# Side-chain edits in a nanobody modelled against a plasmid stabilization protein

The starting design is a nanobody (VHH) modelled on a plasmid stabilization protein from Hyphomicrobiales, possibly a single domain of it. All structures are computed, and every effect on binding is a prediction rather than a measurement.

Target sequence: MSRLLLTEKAVGDLEKFGDDIALYSPTGAERIIARIEEIVSLLRDFPRIGTPRDDIERGMRIFPVGNYLILFGALDDGVEIVRVVDGRSHPRRWL

Starting nanobody: QVQLQESGGGLVQPGGSLRLSCAASGTVSKFNFMGWYRQAPGKERELVASITPGGLANYAESVEGRFTISRDNVKNTLYLQMNSLKPEDTAMYYCRDFRSNSWGQGTQVTVSS

Predicted structure:
Amino acid sequence: MSRLLLTEKAVGDLEKFGDDIALYSPTGAERIIARIEEIVSLLRDFPRIGTPRDDIERGMRIFPVGNYLILFGALDDGVEIVRVVDGRSHPRRWL
Amino acid sequence: QVQLQESGGGLVQPGGSLRLSCAASGTVSKFNFMGWYRQAPGKERELVASITPGGLANYAESVEGRFTISRDNVKNTLYLQMNSLKPEDTAMYYCRDFRSNSWGQGTQVTVSS
Repeated sequence: MSRLLLTEKAVGDLEKFGDDIALYSPTGAERIIARIEEIVSLLRDFPRIGTPRDDIERGMRIFPVGNYLILFGALDDGVEIVRVVDGRSHPRRWL
Repeated sequence: QVQLQESGGGLVQPGGSLRLSCAASGTVSKFNFMGWYRQAPGKERELVASITPGGLANYAESVEGRFTISRDNVKNTLYLQMNSLKPEDTAMYYCRDFRSNSWGQGTQVTVSS
């Protein structure tokens, strides 16, 4: 069975984005959160897809969803979701 | 403000099952993550399972395949189905709402022959 780990920061990222987007578009917030969850589920089964970003942290990978980036790492039997960030923000603030 | 009340704990023999419930009330966020933690005497509190708003579940390695977390977003209720219970599962089990960082008072699970 594939493992999924979500860091406290990743959880907080998703909750903040959901709340912030809902201020302008409640249905848009629901849609983007659902899309991110679909991709997280895909990454659980295929944790080595996406783009390597070892320059940020060894073993780090990214996968885009709309304007957001999912930062994650492969586990032996699953995936660890480290952050979900605005892809237009500076990488230095991602960790 | 979120209030959490756990129930469903008890005494059970090894190999048995229990179903924990956590009723959430108050201003529960639509995009909240929820989870179950446990703490045995003399041990640190540890994550057992967490679940996204859309129902995607995440488990500690020690309970994978034996426990199932689920949620009912209409009732704002979180569940933990615990199967194949072992003595090492003995602990106080706490419900958590991540967004508000709210915790319940806990429900005791004791697995003993």

Numbering is sequential along each chain, not by an antibody scheme. In the binder's CDR1, Phe31 and Phe33 lie against target helices, and Lys30 pairs with target Glu30. CDR2 reaches target Glu37, Arg44 and the strand containing Leu4. In CDR3, Arg96 and Arg99 form salt bridges with target Glu8 and Asp19, respectively.

Edits refer to the binder. Each variant is made from, and compared with, the parent sequence, meaning the best design up to that point.

## K30F

K30F, in CDR1, ranks lower. Lys30 rests against target Glu30 and forms a salt bridge that a neutral ring cannot make. The variant has no reliable placement, so the lost charge pair is only a likely cause.

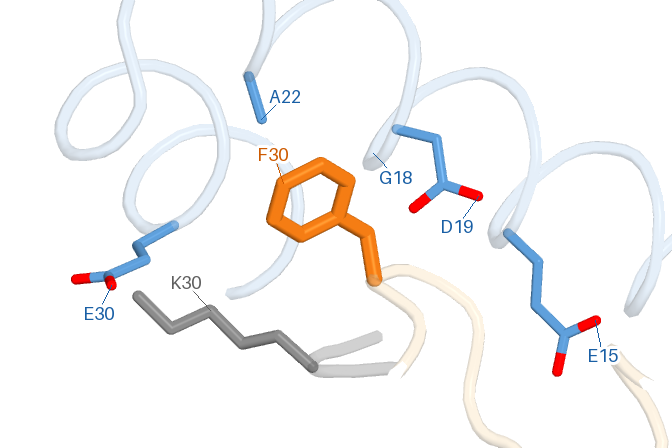
K30F overlaid on the parent's pose near target Glu30, with the old side chain gray, the new one orange and target residues blue. Throughout, dashed lines are the polar contacts of just the one model drawn; only those that persist from model to model count as bonds in the text.

## F33I/A57Q

The calculation disfavors F33I/A57Q. In the parent, Phe33 covers target Val11, Leu14 and Glu15, while the Ala57 backbone hydrogen-bonds to target Arg44. Branched isoleucine may fit poorly in place of a flat ring, but the variant's position is uncertain and the edits cannot be separated.

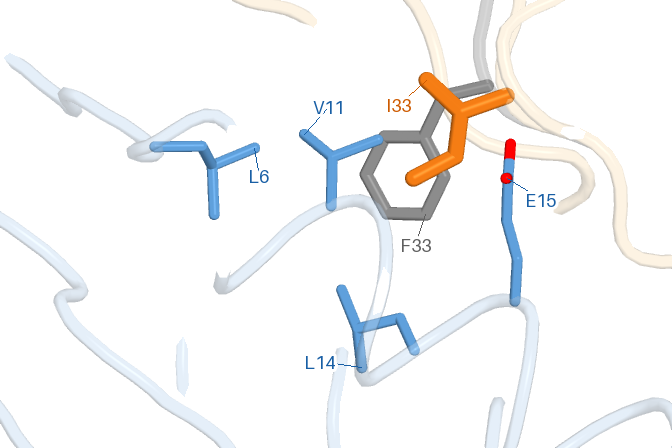
F33I with target Leu6, Val11, Leu14 and Glu15.

## R99K

R99K, in CDR3, ranks higher and is carried forward. Lysine keeps arginine's salt bridge to target Asp19 and its contact with target Glu15, though this model lacks the backbone hydrogen bond to Glu15. Positive charge is preserved, but the contacts do not explain the gain.

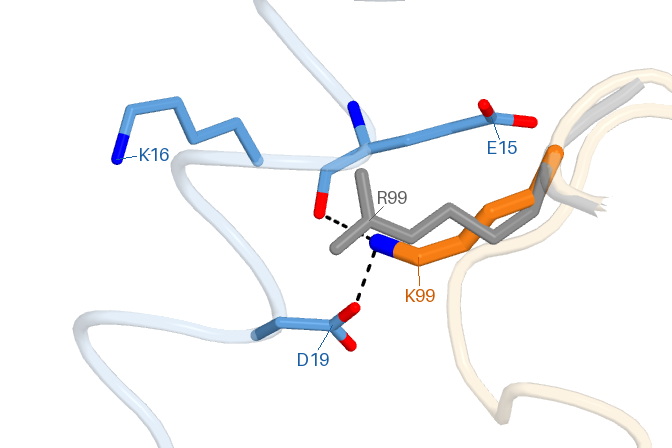
R99K with target Glu15, Lys16 and Asp19.

## G54F

With G54F, in CDR2, the modelled interaction gets stronger. Glycine offers only a backbone hydrogen bond to target Glu37. Phenylalanine keeps it and spreads over target Glu30, Ile33, Ala34 and Glu37, probably burying more nonpolar helix surface. The edit joins the parent sequence.

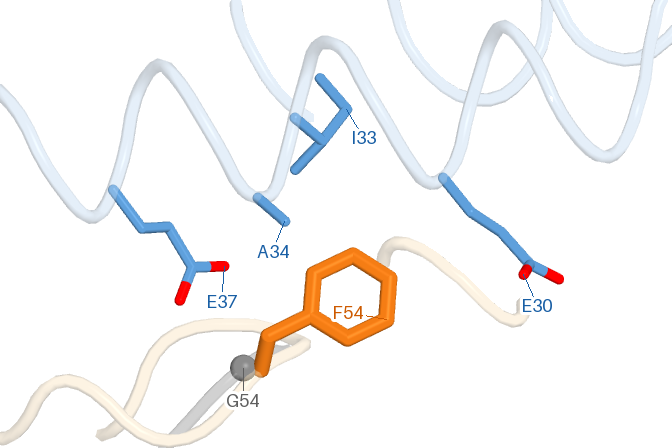
G54F with target Glu30, Ile33, Ala34 and Glu37.

## S29E/F31H/F33L

S29E/F31H/F33L ranks far worse. Ser29 hydrogen-bonds to target Asp19, which glutamate could repel, and both phenylalanines give way to smaller side chains at largely nonpolar sites. No dependable binding mode emerges, and any of the edits may contribute.

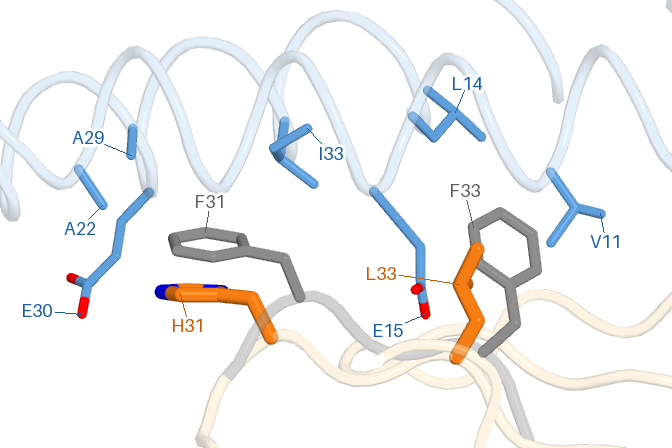
F31H and F33L with target Val11, Leu14, Ala29 and Ile33.

## F33M

F33M is strongly disfavored by the calculation. Methionine touches target Leu6 and Val11 and keeps the backbone hydrogen bond to target Glu15, but loses the ring's packing against Leu14 and Glu15. Binder Lys99 also loses its backbone bond to Glu15, present in the parent's model. A flexible chain seems a poor substitute for a broad ring.

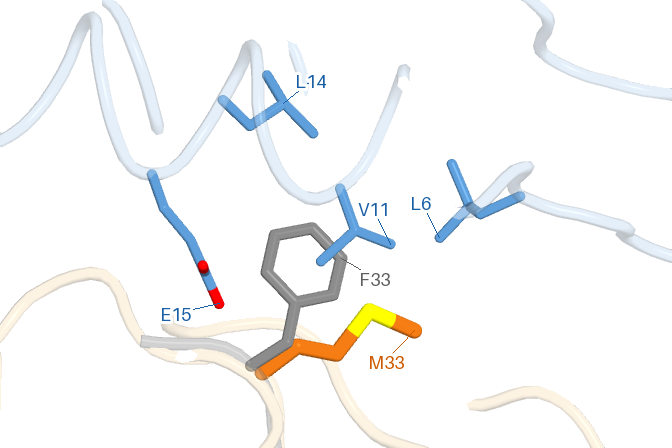
F33M with target Leu6, Val11, Leu14 and Glu15.

## P53L/L56A

P53L/L56A, in CDR2, ranks much lower. Pro53 only grazes target Ile33 and Glu37, whereas Leu56 nestles against target Leu4, Val40 and Ser41. Alanine may leave that patch uncovered, and removing proline may loosen the loop, but the complex is too uncertain to tell.

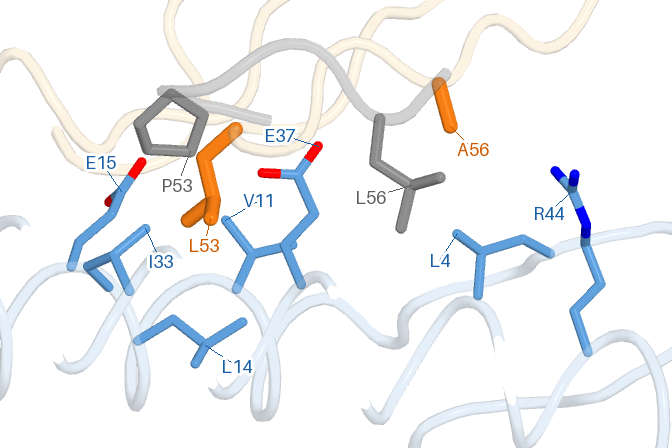
P53L and L56A with target Leu4, Ile33, Glu37 and Arg44.

## F54L

F54L weakens the modelled interaction. Leucine keeps the contacts with target Ile33, Ala34 and Glu37 but no longer reaches target Glu30. Hydrogen bonds from binder Ser29 to target Asp19 and binder Lys99 to target Glu15 also disappear. The ring's longer reach appears useful.

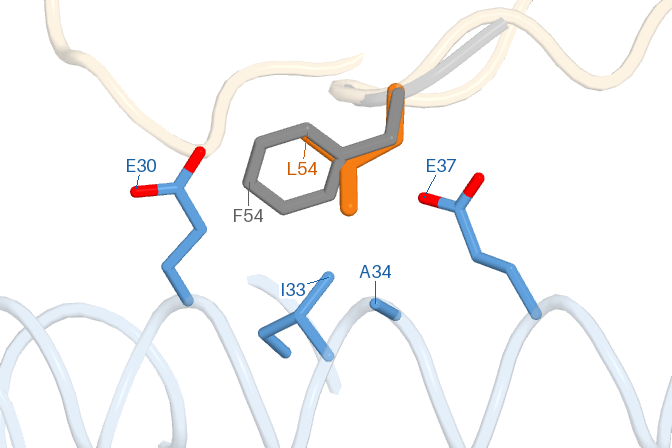
F54L with target Glu30, Ile33, Ala34 and Glu37.

## N32S/M34K/F98T

N32S/M34K/F98T ranks better and becomes the parent sequence. In CDR1, position 32 just brushes target Glu15 and position 34 makes no consistent contact, before or after. In CDR3, Thr98 lies against target Glu15, whereas Phe98 lay against target Glu8 and Val11, and binder Arg96 loses its salt bridge to Glu8. These contacts do not explain the gain, and no single edit can be credited.

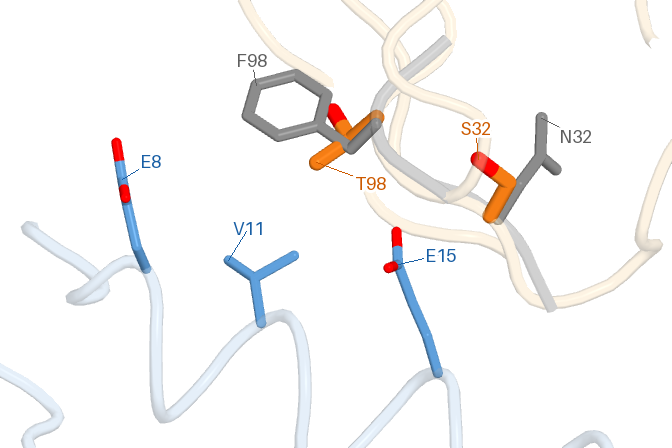
F98T and N32S with target Glu8, Val11 and Glu15.

## F31N

F31N ranks far lower. Phe31 spans target Gly18, Asp19, Ala29, Glu30 and Ile33, while asparagine makes only a hydrogen bond to the target Glu15 backbone. Binder Arg96 regains its salt bridge, but binder Ser29 and Phe54 lose hydrogen bonds and Lys30 loses its packing against target Glu30. The ring probably helps seat the whole interface.

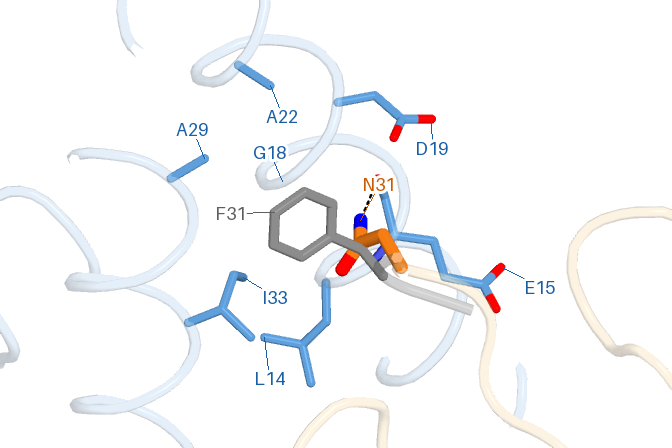
F31N with target Glu15, Gly18, Ala29 and Ile33.

## S29R

The modelled interaction gets much weaker with S29R. Serine hydrogen-bonds to target Asp19, but arginine hardly meets it despite its opposite charge, and binder Phe33 loses contact with target Leu6. A short hydrogen-bond donor seems to suit this spacing better.

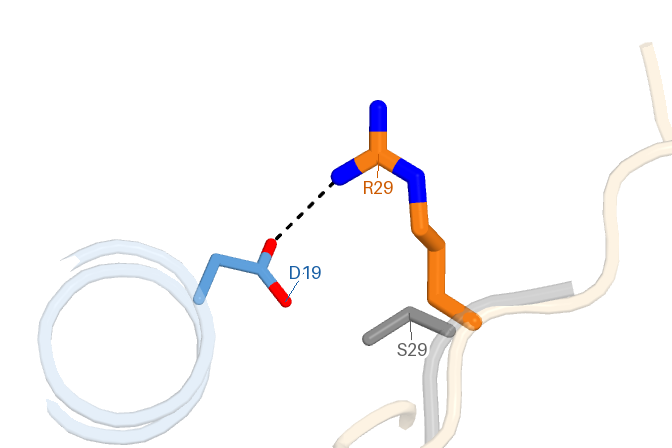
S29R with target Asp19.

## S32N/A57Q

S32N/A57Q ranks far worse. Position 32 still only skims target Glu15, and Gln57 keeps alanine's backbone hydrogen bond to target Arg44. Binder Thr98 gains a hydrogen bond to Glu15 as Lys99 loses one. These small shifts leave the large drop unexplained.

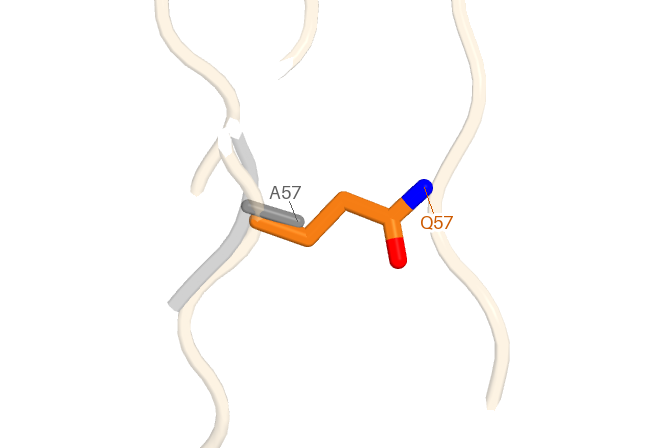
A57Q, with no target residue close enough to be drawn.

## F33L

The calculation heavily disfavors F33L. Phenylalanine covers target Leu6, Val11, Leu14 and Glu15, with a backbone hydrogen bond to Glu15, whereas leucine touches only Val11. Contacts from binder Lys30, Thr98 and Lys99 are lost too. As with methionine, hydrophobicity without the ring's shape appears insufficient.

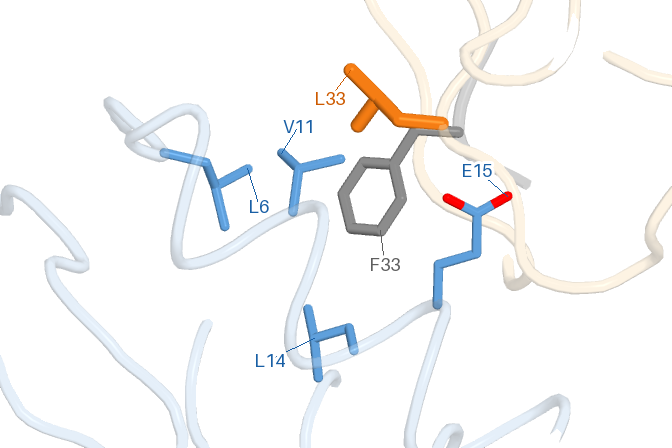
F33L with target Leu6, Val11, Leu14 and Glu15.

## F31Y/N58I

F31Y/N58I is favored by the calculation, and both edits are kept. Tyr31 retains the ring's contacts with target Gly18, Ala29 and Ile33, loses packing against Asp19 and Glu30, and hydrogen-bonds to the Glu30 backbone. In CDR2, Ile58 trades asparagine's hydrogen bond to the target Leu4 backbone for nonpolar contact with both Leu4 and Leu6. Either change could outweigh the loss of binder Leu56's contact with target Ser41 and Ala57's bond to target Arg44.

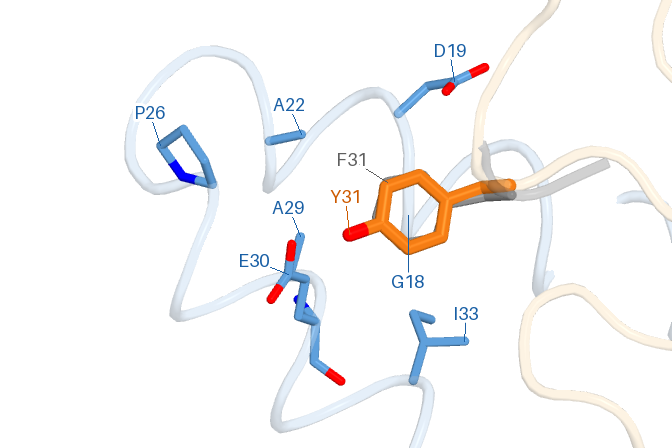
F31Y with target Gly18, Ala29, Glu30 and Ile33.

## K30N/Y31V

K30N/Y31V ranks much worse. Asparagine cannot form Lys30's salt bridge with target Glu30, and valine lacks tyrosine's ring and hydroxyl. Both losses could matter, though the model cannot place this variant with confidence.

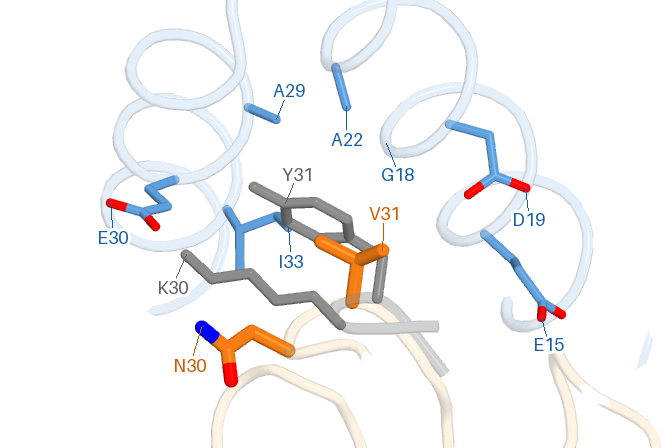
Y31V and K30N with target Gly18, Ala29, Glu30 and Ile33.

## F54H/K99Y

F54H/K99Y greatly weakens the modelled interaction. Histidine puts a smaller, more polar ring where Phe54 covers target Ile33 and Ala34, and tyrosine removes the charge that pairs with target Asp19. The docking is unresolved, so neither explanation is established.

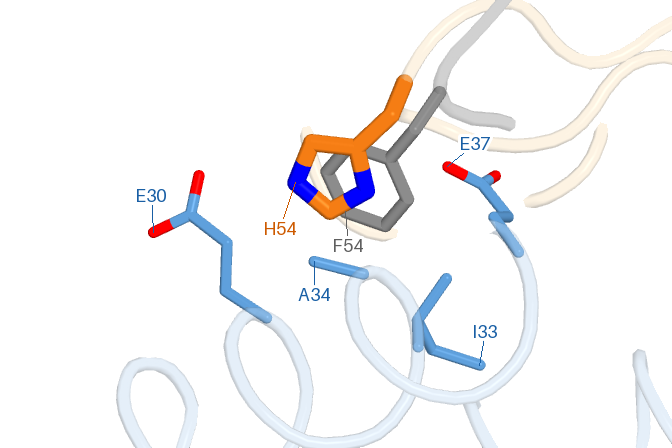
F54H with target Glu30, Ile33, Ala34 and Glu37.

## Y31G

Y31G ranks far lower, and no trustworthy complex is obtained. Glycine removes the side chain that lies across target Gly18, Ala29 and Ile33, and may also make CDR1 more flexible. As with F31N, the result points to a need for the ring.

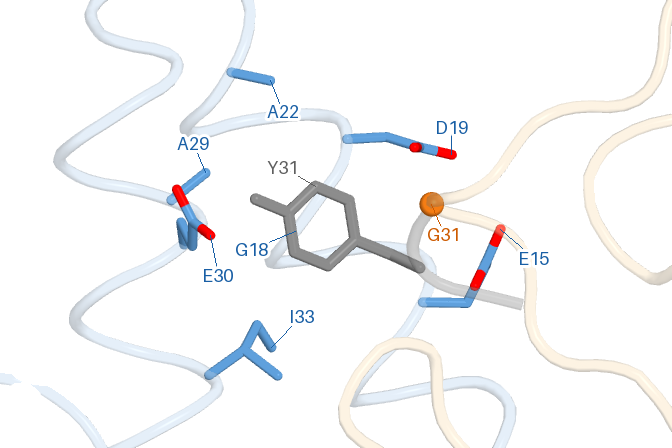
Y31G with target Gly18, Ala29, Glu30 and Ile33.

## F33R/I58G/T98F

F33R/I58G/T98F is strongly disfavored. Arginine brings charge to Phe33's largely nonpolar site, glycine removes the side chain covering target Leu4 and Leu6, and phenylalanine replaces the small threonine beside target Glu15. With the binder's orientation in doubt, their shares of the loss are unknown.

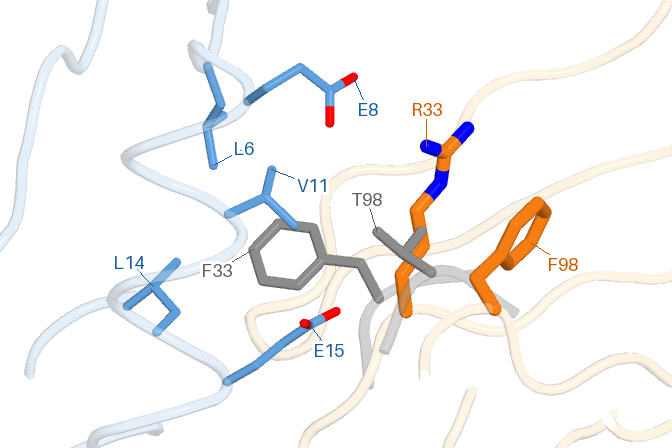
F33R and T98F with target Leu6, Glu8, Val11, Leu14 and Glu15.

## K30E/I58D/K99M

K30E/I58D/K99M ranks far worse. The edits remove the lysines paired with target Glu30 and Asp19, set a like charge beside that glutamate, and put a carboxylate against target Leu4 and Leu6. Each is plausibly unfavorable, but no reliable structure distinguishes them.

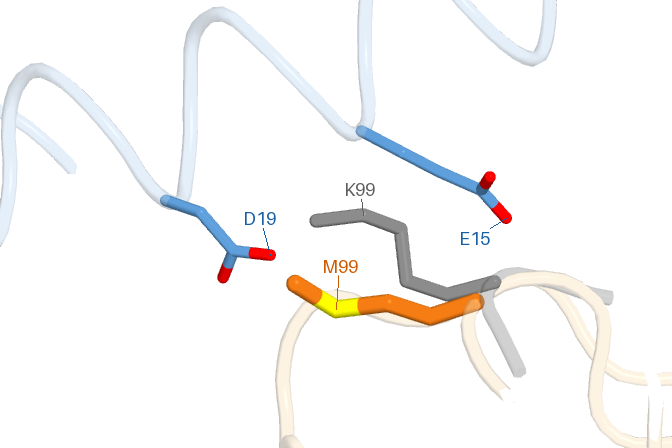
K99M overlaid on the parent's pose near target Glu15 and Asp19.

## Final design

The best design carries F31Y/N32S/M34K/G54F/N58I/F98T/R99K. It ranks far higher than the starting design, and its interface is predicted with confidence.

Final sequence: QVQLQESGGGLVQPGGSLRLSCAASGTVSKYSFKGWYRQAPGKERELVASITPFGLAIYAESVEGRFTISRDNVKNTLYLQMNSLKPEDTAMYYCRDTKSNSWGQGTQVTVSS

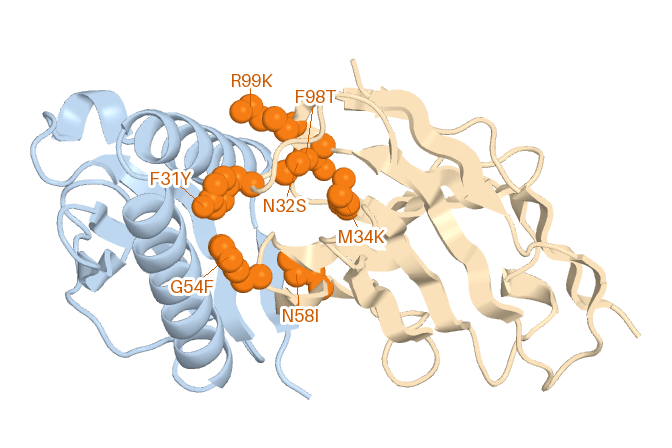
The final complex, with the target pale blue, the binder pale orange and side chains that differ from the start as orange spheres.

## What the predictions favor for this target

The predictions favor aromatic rings on the target's helices. Binder position 33 prefers phenylalanine over target Leu6, Val11, Leu14 and Glu15. Position 31 takes tyrosine or phenylalanine against target Gly18, Ala29 and Ile33, and position 54 prefers phenylalanine along the helix from target Glu30 to Glu37. Aliphatic Leu56 and Ile58 cover target Leu4, Leu6 and Val40, although their effects are not isolated.

Polar partners meet the surrounding acidic residues: binder Lys30 pairs with target Glu30, Lys99 and the short Ser29 with target Asp19, and Thr52 with target Glu37. Binder Thr98 and Lys99 also rest against target Glu15.

The calculation argues against replacing the rings with smaller or aliphatic side chains, removing the charge at position 30, or putting arginine at position 29. On evidence from combined edits only, it also disfavors a neutral residue at position 99, acidic residues facing the target's carboxylates, and charge on its nonpolar patches.